Interviewer: The target is a bacterial winged helix-turn-helix transcriptional regulator: MRSVHEQNDSFDNVSEREMLALEQIESNPEITQRQLSKNIGIALGLTNVLIKNLAQKGYIKASQAGWKRWLYNLTPEGFTHKINLTQKYISRTISHYNVIKQTIRTDMALTSLHMESRVAIIGTSDFAELVYLALKNHGVEDIDSFGLFAYPGQKFLGMQVRELSPKALQAYDKIFFADMGSDAGAFDSLGKSIPKNKIVAFTLDGKPVEAV

The starting design is a 67-residue minibinder: SDEEEIKLLELLEEVLPLAKENGLPPFIQKELLKNARFQFENGKSLDEIMKLMEENIEHVKKAMEKQ

Modelled complex:
Amino acid sequence: MRSVHEQNDSFDNVSEREMLALEQIESNPEITQRQLSKNIGIALGLTNVLIKNLAQKGYIKASQAGWKRWLYNLTPEGFTHKINLTQKYISRTISHYNVIKQTIRTDMALTSLHMESRVAIIGTSDFAELVYLALKNHGVEDIDSFGLFAYPGQKFLGMQVRELSPKALQAYDKIFFADMGSDAGAFDSLGKSIPKNKIVAFTLDGKPVEAV
Amino acid sequence: SDEEEIKLLELLEEVLPLAKENGLPPFIQKELLKNARFQFENGKSLDEIMKLMEENIEHVKKAMEKQ
């Protein structure tokens, strides 16, 4: 069955550069090639070629507004092309998001979770949101949020973010470490106080996490 | 200024029904409103902007029909 992934096959680095350039020009017709080069992260020479190509394709009109001063305007064709590229970019982003969700679901299926498990999530990032979703889809209802540096009144998906402490974590059946790539040293210190069979962590190299 | 903000709101209130009457989905309606705002902020007259919006809508509709 075809999926969102098929749409992403037609969106590449050239398409992304075109989308970004058209967006910059739409918002700032007076943008210089040097500014555009910086904003989209490509070399000035490549920026010059990109602009010439967009003009040749009829997506922008370039006009000289004075000595060494250029104005760029999006044509109706360029506006339409930008919309098409933006839709493809969004579809690609959603596709990557769904792949990450499936990875979490697969890793979570390797744990001994029950609907009655009392669970703690450490972290409040976008990744932590995905972990929360996976737990809810698994039928877990008793979920509490923790942060390394929680502040008063901090909320995460409607839950009060609690300050992290080893004693507080002892009350949970499973503890999900959902803080990808930050504070690894703090997690190591905490891990010495908590039985490792309660801790579920996700690895960046795709190796399965230990289950209880 | 307040006067410029009122003129911008009046512009957007003309563009939005035009996009809806042409059957454009909400995502494209929002992109049209963003484009109209940028044209206004870059000093184009309201008449120029409405002409551009009609042209943009026509091209987008043709692109949607080919898909």
């Amino acid at each position: 069955m075809r999926s969102v992934h098929e749409q992403n096959d037609s969106f590449d680095n050239v398409s992304e550069r075109e989308m970004l350039a058209l967006e910059q020009i739409e918002s700032n017709p007076e943008i210089t090639q040097r500014q555009l080069s910086k904003n989209i992260g490509i070399a000035l020479g490549l920026t010059n070629v990109l602009i010439k190509n967009l003009a040749q394709k009829g997506y922008i009109k370039a006009s000289q507004a004075g000595w060494k001063r250029w104005l760029y305007n999006l044509t109706p064709e360029g506006f339409t092309h930008k919309i098409n590229l933006t839709q493809k970019y969004i579809s690609r982003t959603i596709s990557h998001y769904n792949v990450i969700k499936q990875t979490i679901r697969t890793d979570m299926a390797l744990t001994s979770l029950h609907m009655e498990s009392r669970v703690a999530i450490i972290g409040t990032s976008d990744f932590a949101e995905l972990v929360y979703l996976a737990l809810k889809n698994h039928g877990v209802e008793d979920i509490d949020s923790f942060g390394l540096f929680a502040y008063p009144g901090q909320k995460f998906l409607g839950m009060q973010v609690r300050e992290l402490s080893p004693k507080a974590l002892q009350a949970y059946d499973k503890i999900f470490f959902a803080d990808m790539g930050s504070d690894a040293g703090a997690f190591d210190s905490l891990g010495k106080s908590i039985p490792k069979n309660k801790i579920v962590a996700f690895t960046l190299d795709g190796k399965p996490v230990e289950a209880v | 200024s307040d006067e410029e903000e009122i003129k911008l709101l009046e512009l957007l209130e003309e563009v939005l029904p035009l996009a809806k009457e042409n059957g454009l989905p909400p995502f494209i309606q929002k992109e049209l409103l963003k484009n109209a705002r940028f044209q206004f902020e870059n000093g184009k007259s309201l008449d120029e902007i409405m002409k551009l919006m009609e042209e943009n809508i026509e091209h987008v509709k043709k692109a949607m029909e080919k898909q």

Where do they meet?

Designer: The binder's second and third helices lie against a mostly helical site, formed by the target's stretch from P76 to I90 and a patch around its E26, S27 and P29. The structures and binding effects, however plausible, are computed rather than measured. Each trial makes one swap in the incumbent, the best design so far, and is judged against it.

Interviewer: Binder F27, in helix 2, rests on the target's T86, Q87 and I90. Does F27L improve binding?

Designer: No, a large regression is predicted. The variant has no reliable bound arrangement, perhaps because leucine cannot cover the surface that a broad, flat ring does.

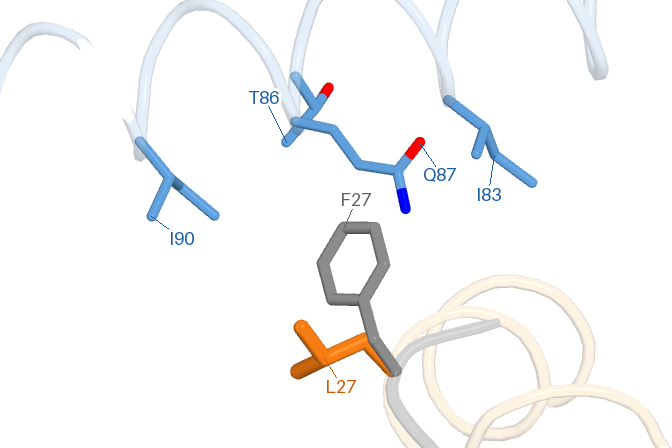
F27L is overlaid on the incumbent's pose, with the old side chain gray, the new one orange, and target I83, T86, Q87 and I90 blue. Only one of the repeated predictions is pictured each time, with dashes for its possible hydrogen bonds; only those that persist from model to model count as bonds in the text.

Interviewer: Binder E31 lies against target F79 and I83 and forms a salt bridge with K82, but sits near the like-charged E26. Does E31L impair binding?

Designer: Yes, predicted binding is badly impaired, and the binder's placement becomes uncertain. Losing the salt bridge probably costs more than relieving the repulsion gains.

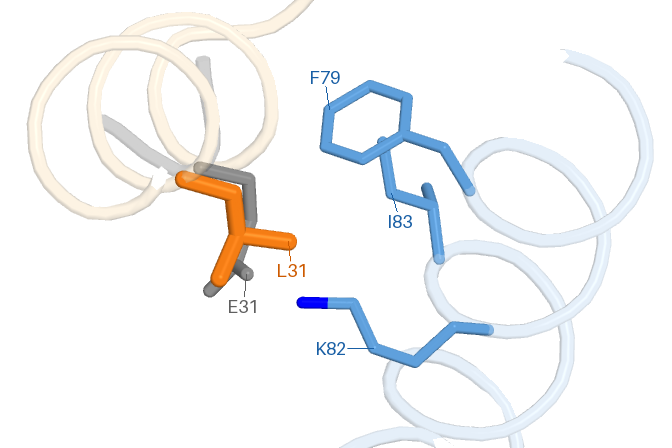
E31L is overlaid on the incumbent's pose beside target F79, K82 and I83.

Interviewer: Binder I28, also in helix 2, leans on target I83. Tell me if I28T compromises binding.

Designer: No, modelled binding is intact, though no better, so isoleucine stays. Threonine only grazes target I83 and Q87, which suggests that close hydrophobic packing here is dispensable.

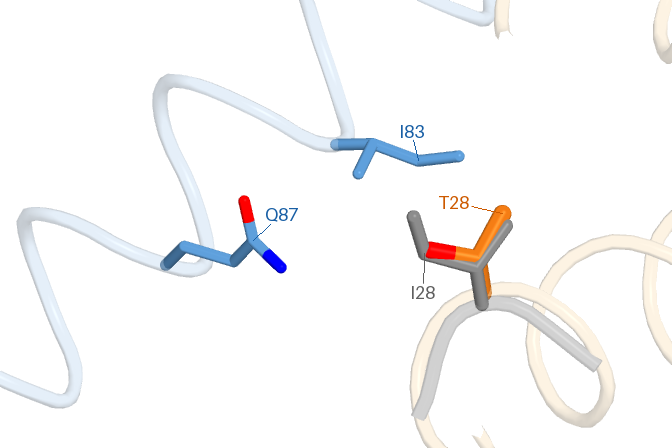
I28T is shown with target I83 and Q87.

Interviewer: In helix 3, binder N56 contacts target F79. Is binding lost with N56V?

Designer: Yes, it is expected to decline sharply, and no convincing complex emerges. A hydrophobic group might seem suited to a phenylalanine neighbour, but valine branches close to the backbone and may fit this helical position poorly.

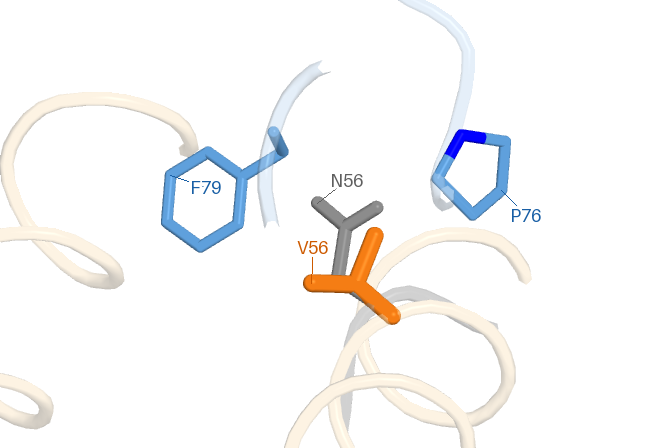
N56V is shown with target P76 and F79.

Interviewer: Back at binder E31, the partner of target K82, evaluate E31T against the incumbent.

Designer: It is predicted to underperform by a wide margin, with no dependable placement. Threonine is polar but short and uncharged, so it presumably cannot replace glutamate's pairing with the lysine.

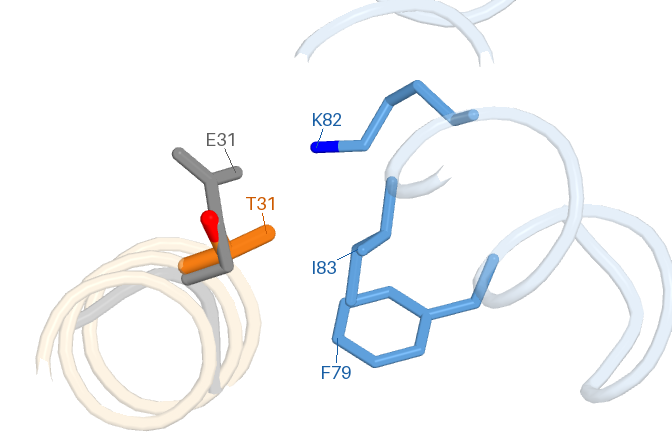
E31T is superimposed on the incumbent's pose near target F79, K82 and I83.

Interviewer: Binder L32 presses on target F79 from helix 2. Is L32M an improvement?

Designer: No, the prediction is a severe regression, without a trustworthy bound structure. Methionine is also hydrophobic, so the difference may lie in leucine's branched shape and lower flexibility.

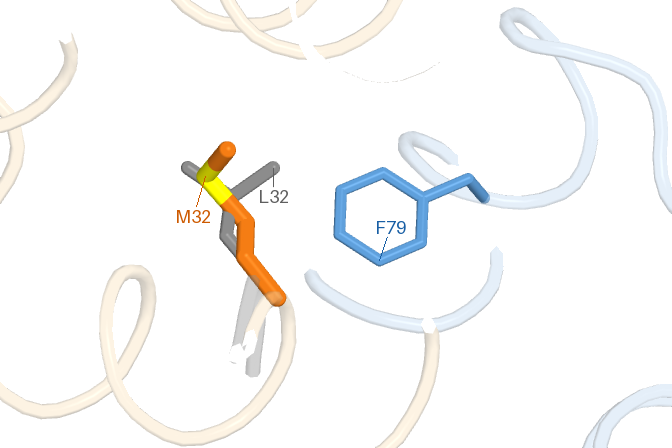
L32M is overlaid on the incumbent's pose next to target F79.

Interviewer: Q67, in the loop at the binder's C-terminus, just brushes target N84. Does Q67G impair binding?

Designer: Yes, computed binding suffers greatly, and the docking becomes uncertain. That faint contact doesn't explain so large an effect.

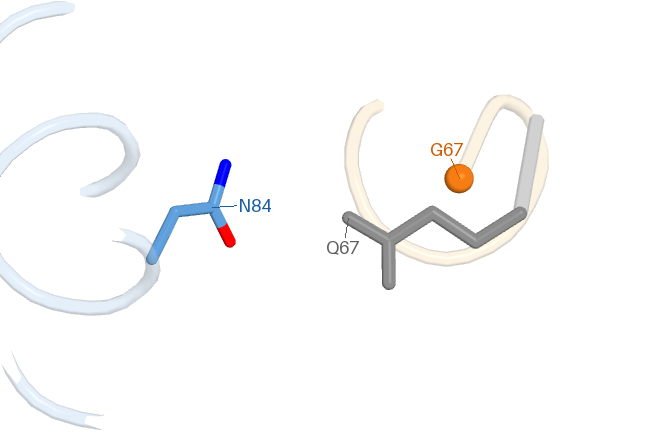
Q67G is shown with target N84.

Interviewer: Binder F38, in helix 2, covers target E26 and S27. Tell me if F38L compromises binding.

Designer: No, predicted binding is about the same, and the incumbent stays. Leucine reaches both residues, although binder N35 stops packing against target E26. Hydrophobic bulk seems sufficient here without a ring.

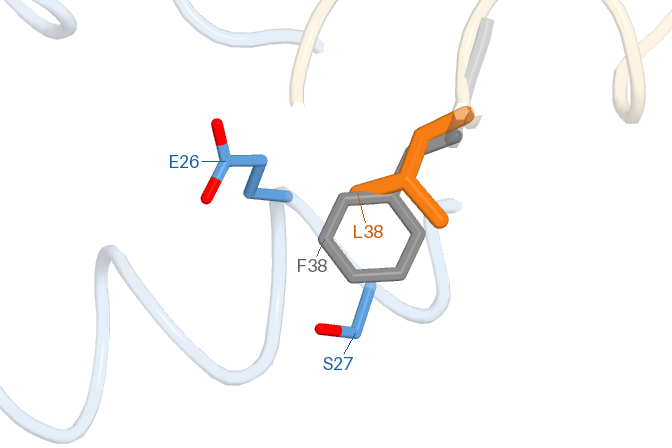
F38L is shown with target E26 and S27.

Interviewer: Take binder N56 again, against target F79. Is binding lost with N56D?

Designer: Yes, a steep decline is predicted, with no well-defined complex. Aspartate nearly matches asparagine's shape, which points to chemistry: a charge may be costly to shield from water beside that ring, or the amide itself may matter.

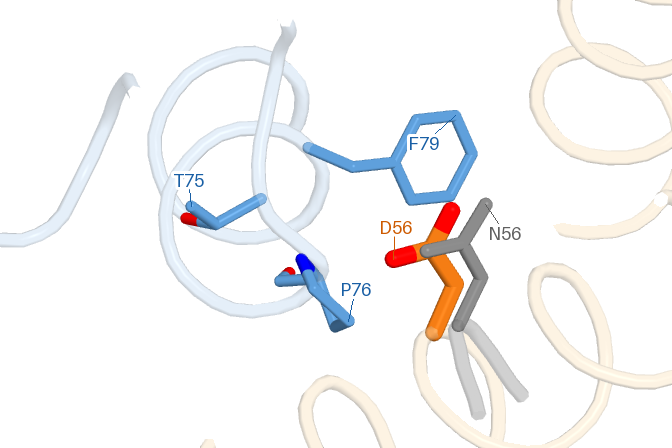
N56D is superimposed on the incumbent's pose near target T75, P76 and F79.

Interviewer: Binder F27 spans target T86, Q87 and I90. How does F27V compare with the incumbent?

Designer: It is expected to fall far short, and its position on the target is unresolved. Valine is smaller still than leucine, supporting the idea that this surface needs a ring's reach.

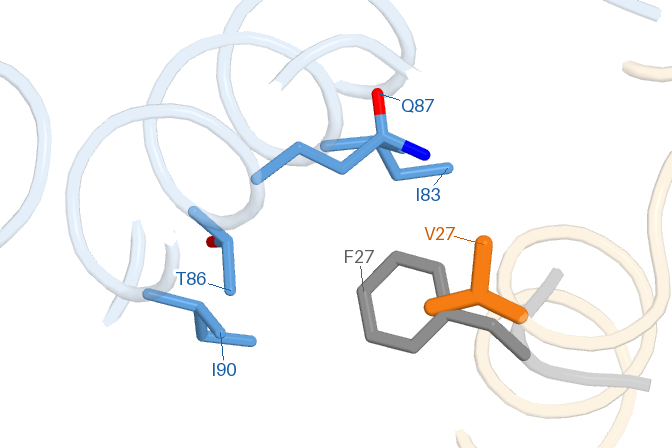
F27V is shown with target I83, T86, Q87 and I90.

Interviewer: Binder A63, in helix 3, scarcely reaches target T80. Does A63W improve binding?

Designer: Yes, an improvement is predicted, and this becomes the incumbent. Tryptophan settles against target T80, I83 and N84. Its large indole ring probably buries surface that alanine's methyl group leaves exposed.

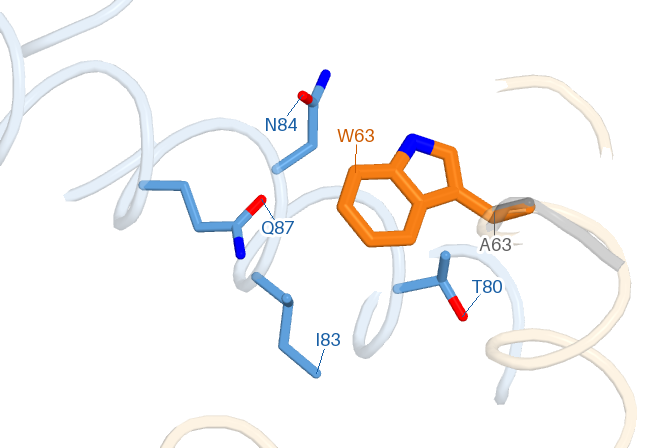
A63W is shown with target T80, I83, N84 and Q87.

Interviewer: With W63 carried forward, consider binder E31, which touches target F79 and I83 and pairs with K82. Does E31H impair binding?

Designer: Yes, modelled binding is heavily impaired, leaving no credible placement. Histidine, like leucine and threonine, lacks the negative charge, so the missing salt bridge is the likely common cause.

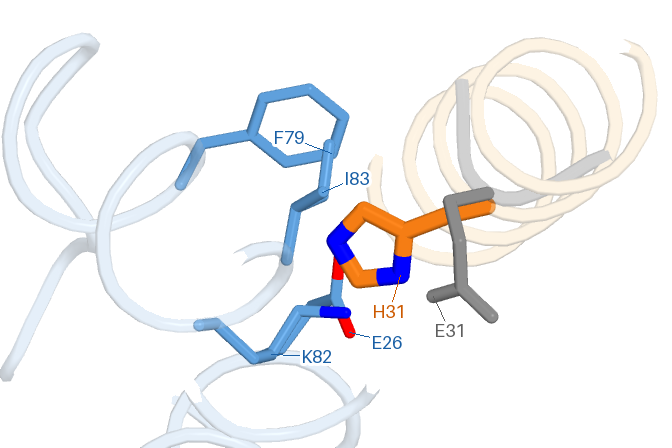
E31H is overlaid on the incumbent's pose among target E26, F79, K82 and I83.

Interviewer: Binder I28 sits against target I83. Tell me if I28L compromises binding.

Designer: Yes, predicted binding is seriously compromised. Leucine still meets target I83, binder N56 gains packing against target P76, and binder W63 gains a hydrogen bond to target N84. However, binder F27 loses its packing against target Q87. Since the smaller threonine is tolerated and branches like isoleucine, leucine's shape may disturb its neighbours, but the contacts don't account for the size of the drop.

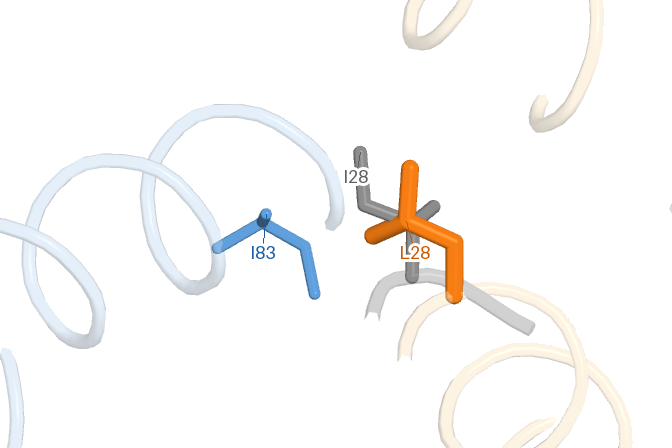
I28L is shown with target I83.

Interviewer: Binder H59, in helix 3, rests on target P76 and E77 and hydrogen-bonds to the latter. Is binding lost with H59S?

Designer: No, a gain is predicted, so S59 joins W63 in the incumbent. Serine gives up target E77 but stays against P76, and it hydrogen-bonds to the P76 backbone and to T80. Its small hydroxyl group probably fits close to the target helix, where histidine's ring cannot.

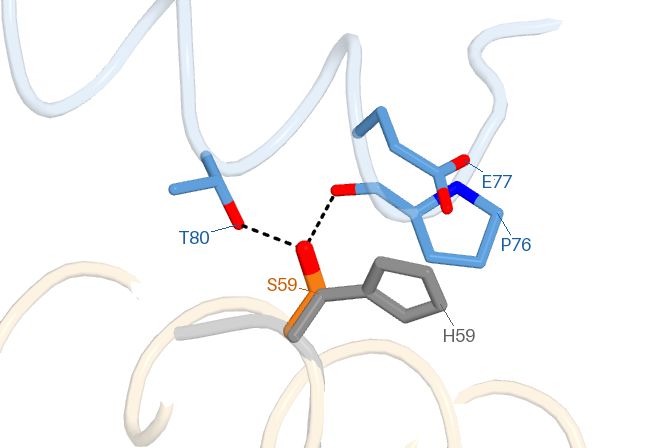
H59S is shown with target P76, E77 and T80.

Interviewer: Binder N56 still adjoins target F79. Evaluate N56E against this incumbent.

Designer: It is predicted to underperform badly, with no reliable docking. A longer acid fails as aspartate does. Taken with valine, that suggests the position prefers a compact, neutral, polar side chain.

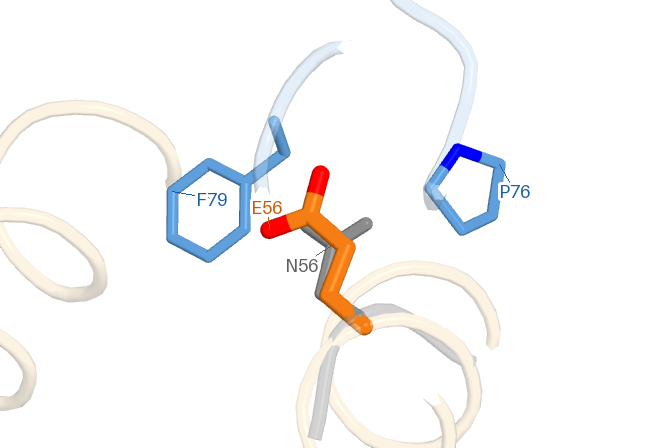
N56E is superimposed on the incumbent's pose beside target P76 and F79.

Interviewer: Binder M64, in helix 3, makes no consistent contact with the target. Is M64L an improvement?

Designer: No, computed binding is neither better nor worse, and methionine stays. Leucine makes no lasting contact either, which is probably why little changes.

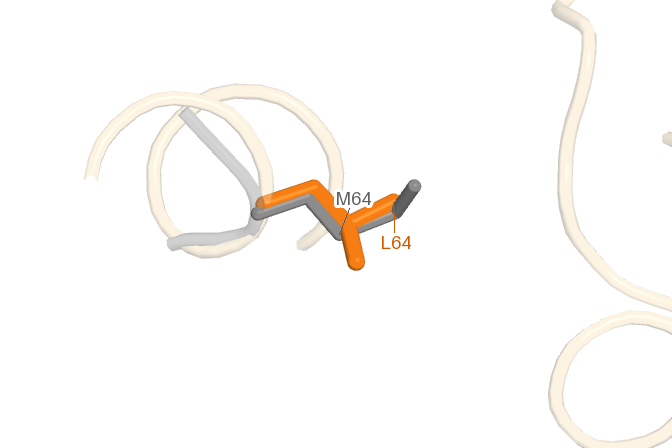
M64L is shown with no target residue near enough to draw.

Interviewer: Binder F27 lays its ring across target T86, Q87 and I90. Does F27Y impair binding?

Designer: No, predicted binding is left intact, but without a gain the swap isn't kept. Tyrosine packs against only target Q87, which binder W63 now reaches too. Set beside leucine and valine, this suggests that an aromatic ring matters more than its exact contacts.

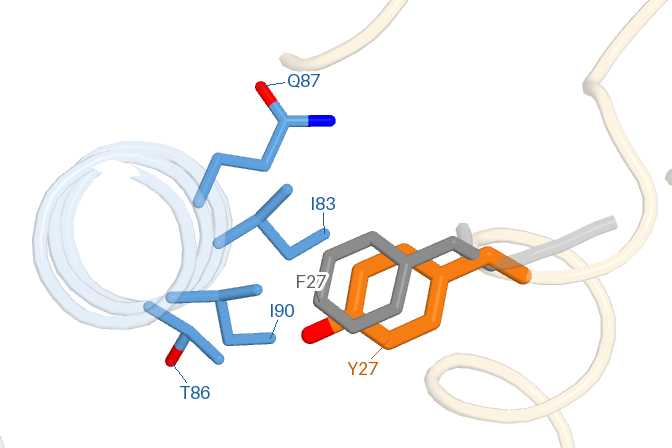
F27Y is shown with target I83, T86, Q87 and I90.

Interviewer: Which design comes out best overall?

Designer: The one carrying A63W and H59S, which has a confidently modelled interface and is predicted to bind far better than the start: SDEEEIKLLELLEEVLPLAKENGLPPFIQKELLKNARFQFENGKSLDEIMKLMEENIESVKKWMEKQ

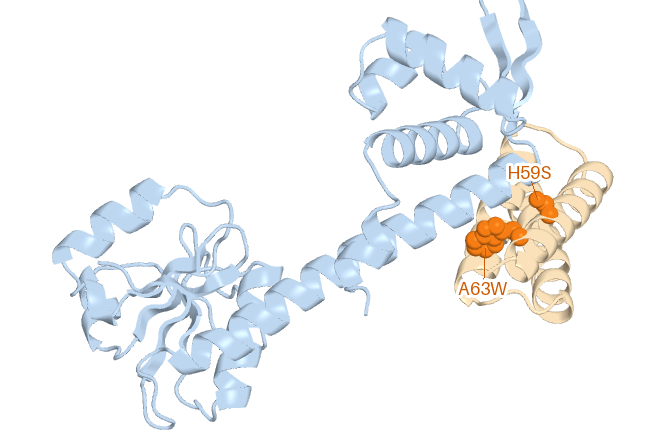
The whole final complex has the target in pale blue and the binder in pale orange, with the A63W and H59S side chains as orange spheres.

Interviewer: So what does this target want from a binder?

Designer: The predictions favor close packing around target F79 and I83, supported by well-placed polar groups. On binder helix 2, that means an aromatic ring at 27, isoleucine or threonine at 28, glutamate at 31 to pair with target K82, and leucine at 32. Position 38 accepts phenylalanine or leucine. On helix 3, they favor asparagine at 56, a small hydrogen-bonding serine at 59 and a broad tryptophan at 63. Binder N35, N42, E55 and V60 also make contact, but their preferences are untested.

They disfavor aliphatic replacements at 27, removing the charge at 31, valine or an acid at 56, and glycine at 67. Even the conservative-looking I28L and L32M are predicted to cost a great deal, so near target F79 and I83, shape appears to matter as well as hydrophobicity.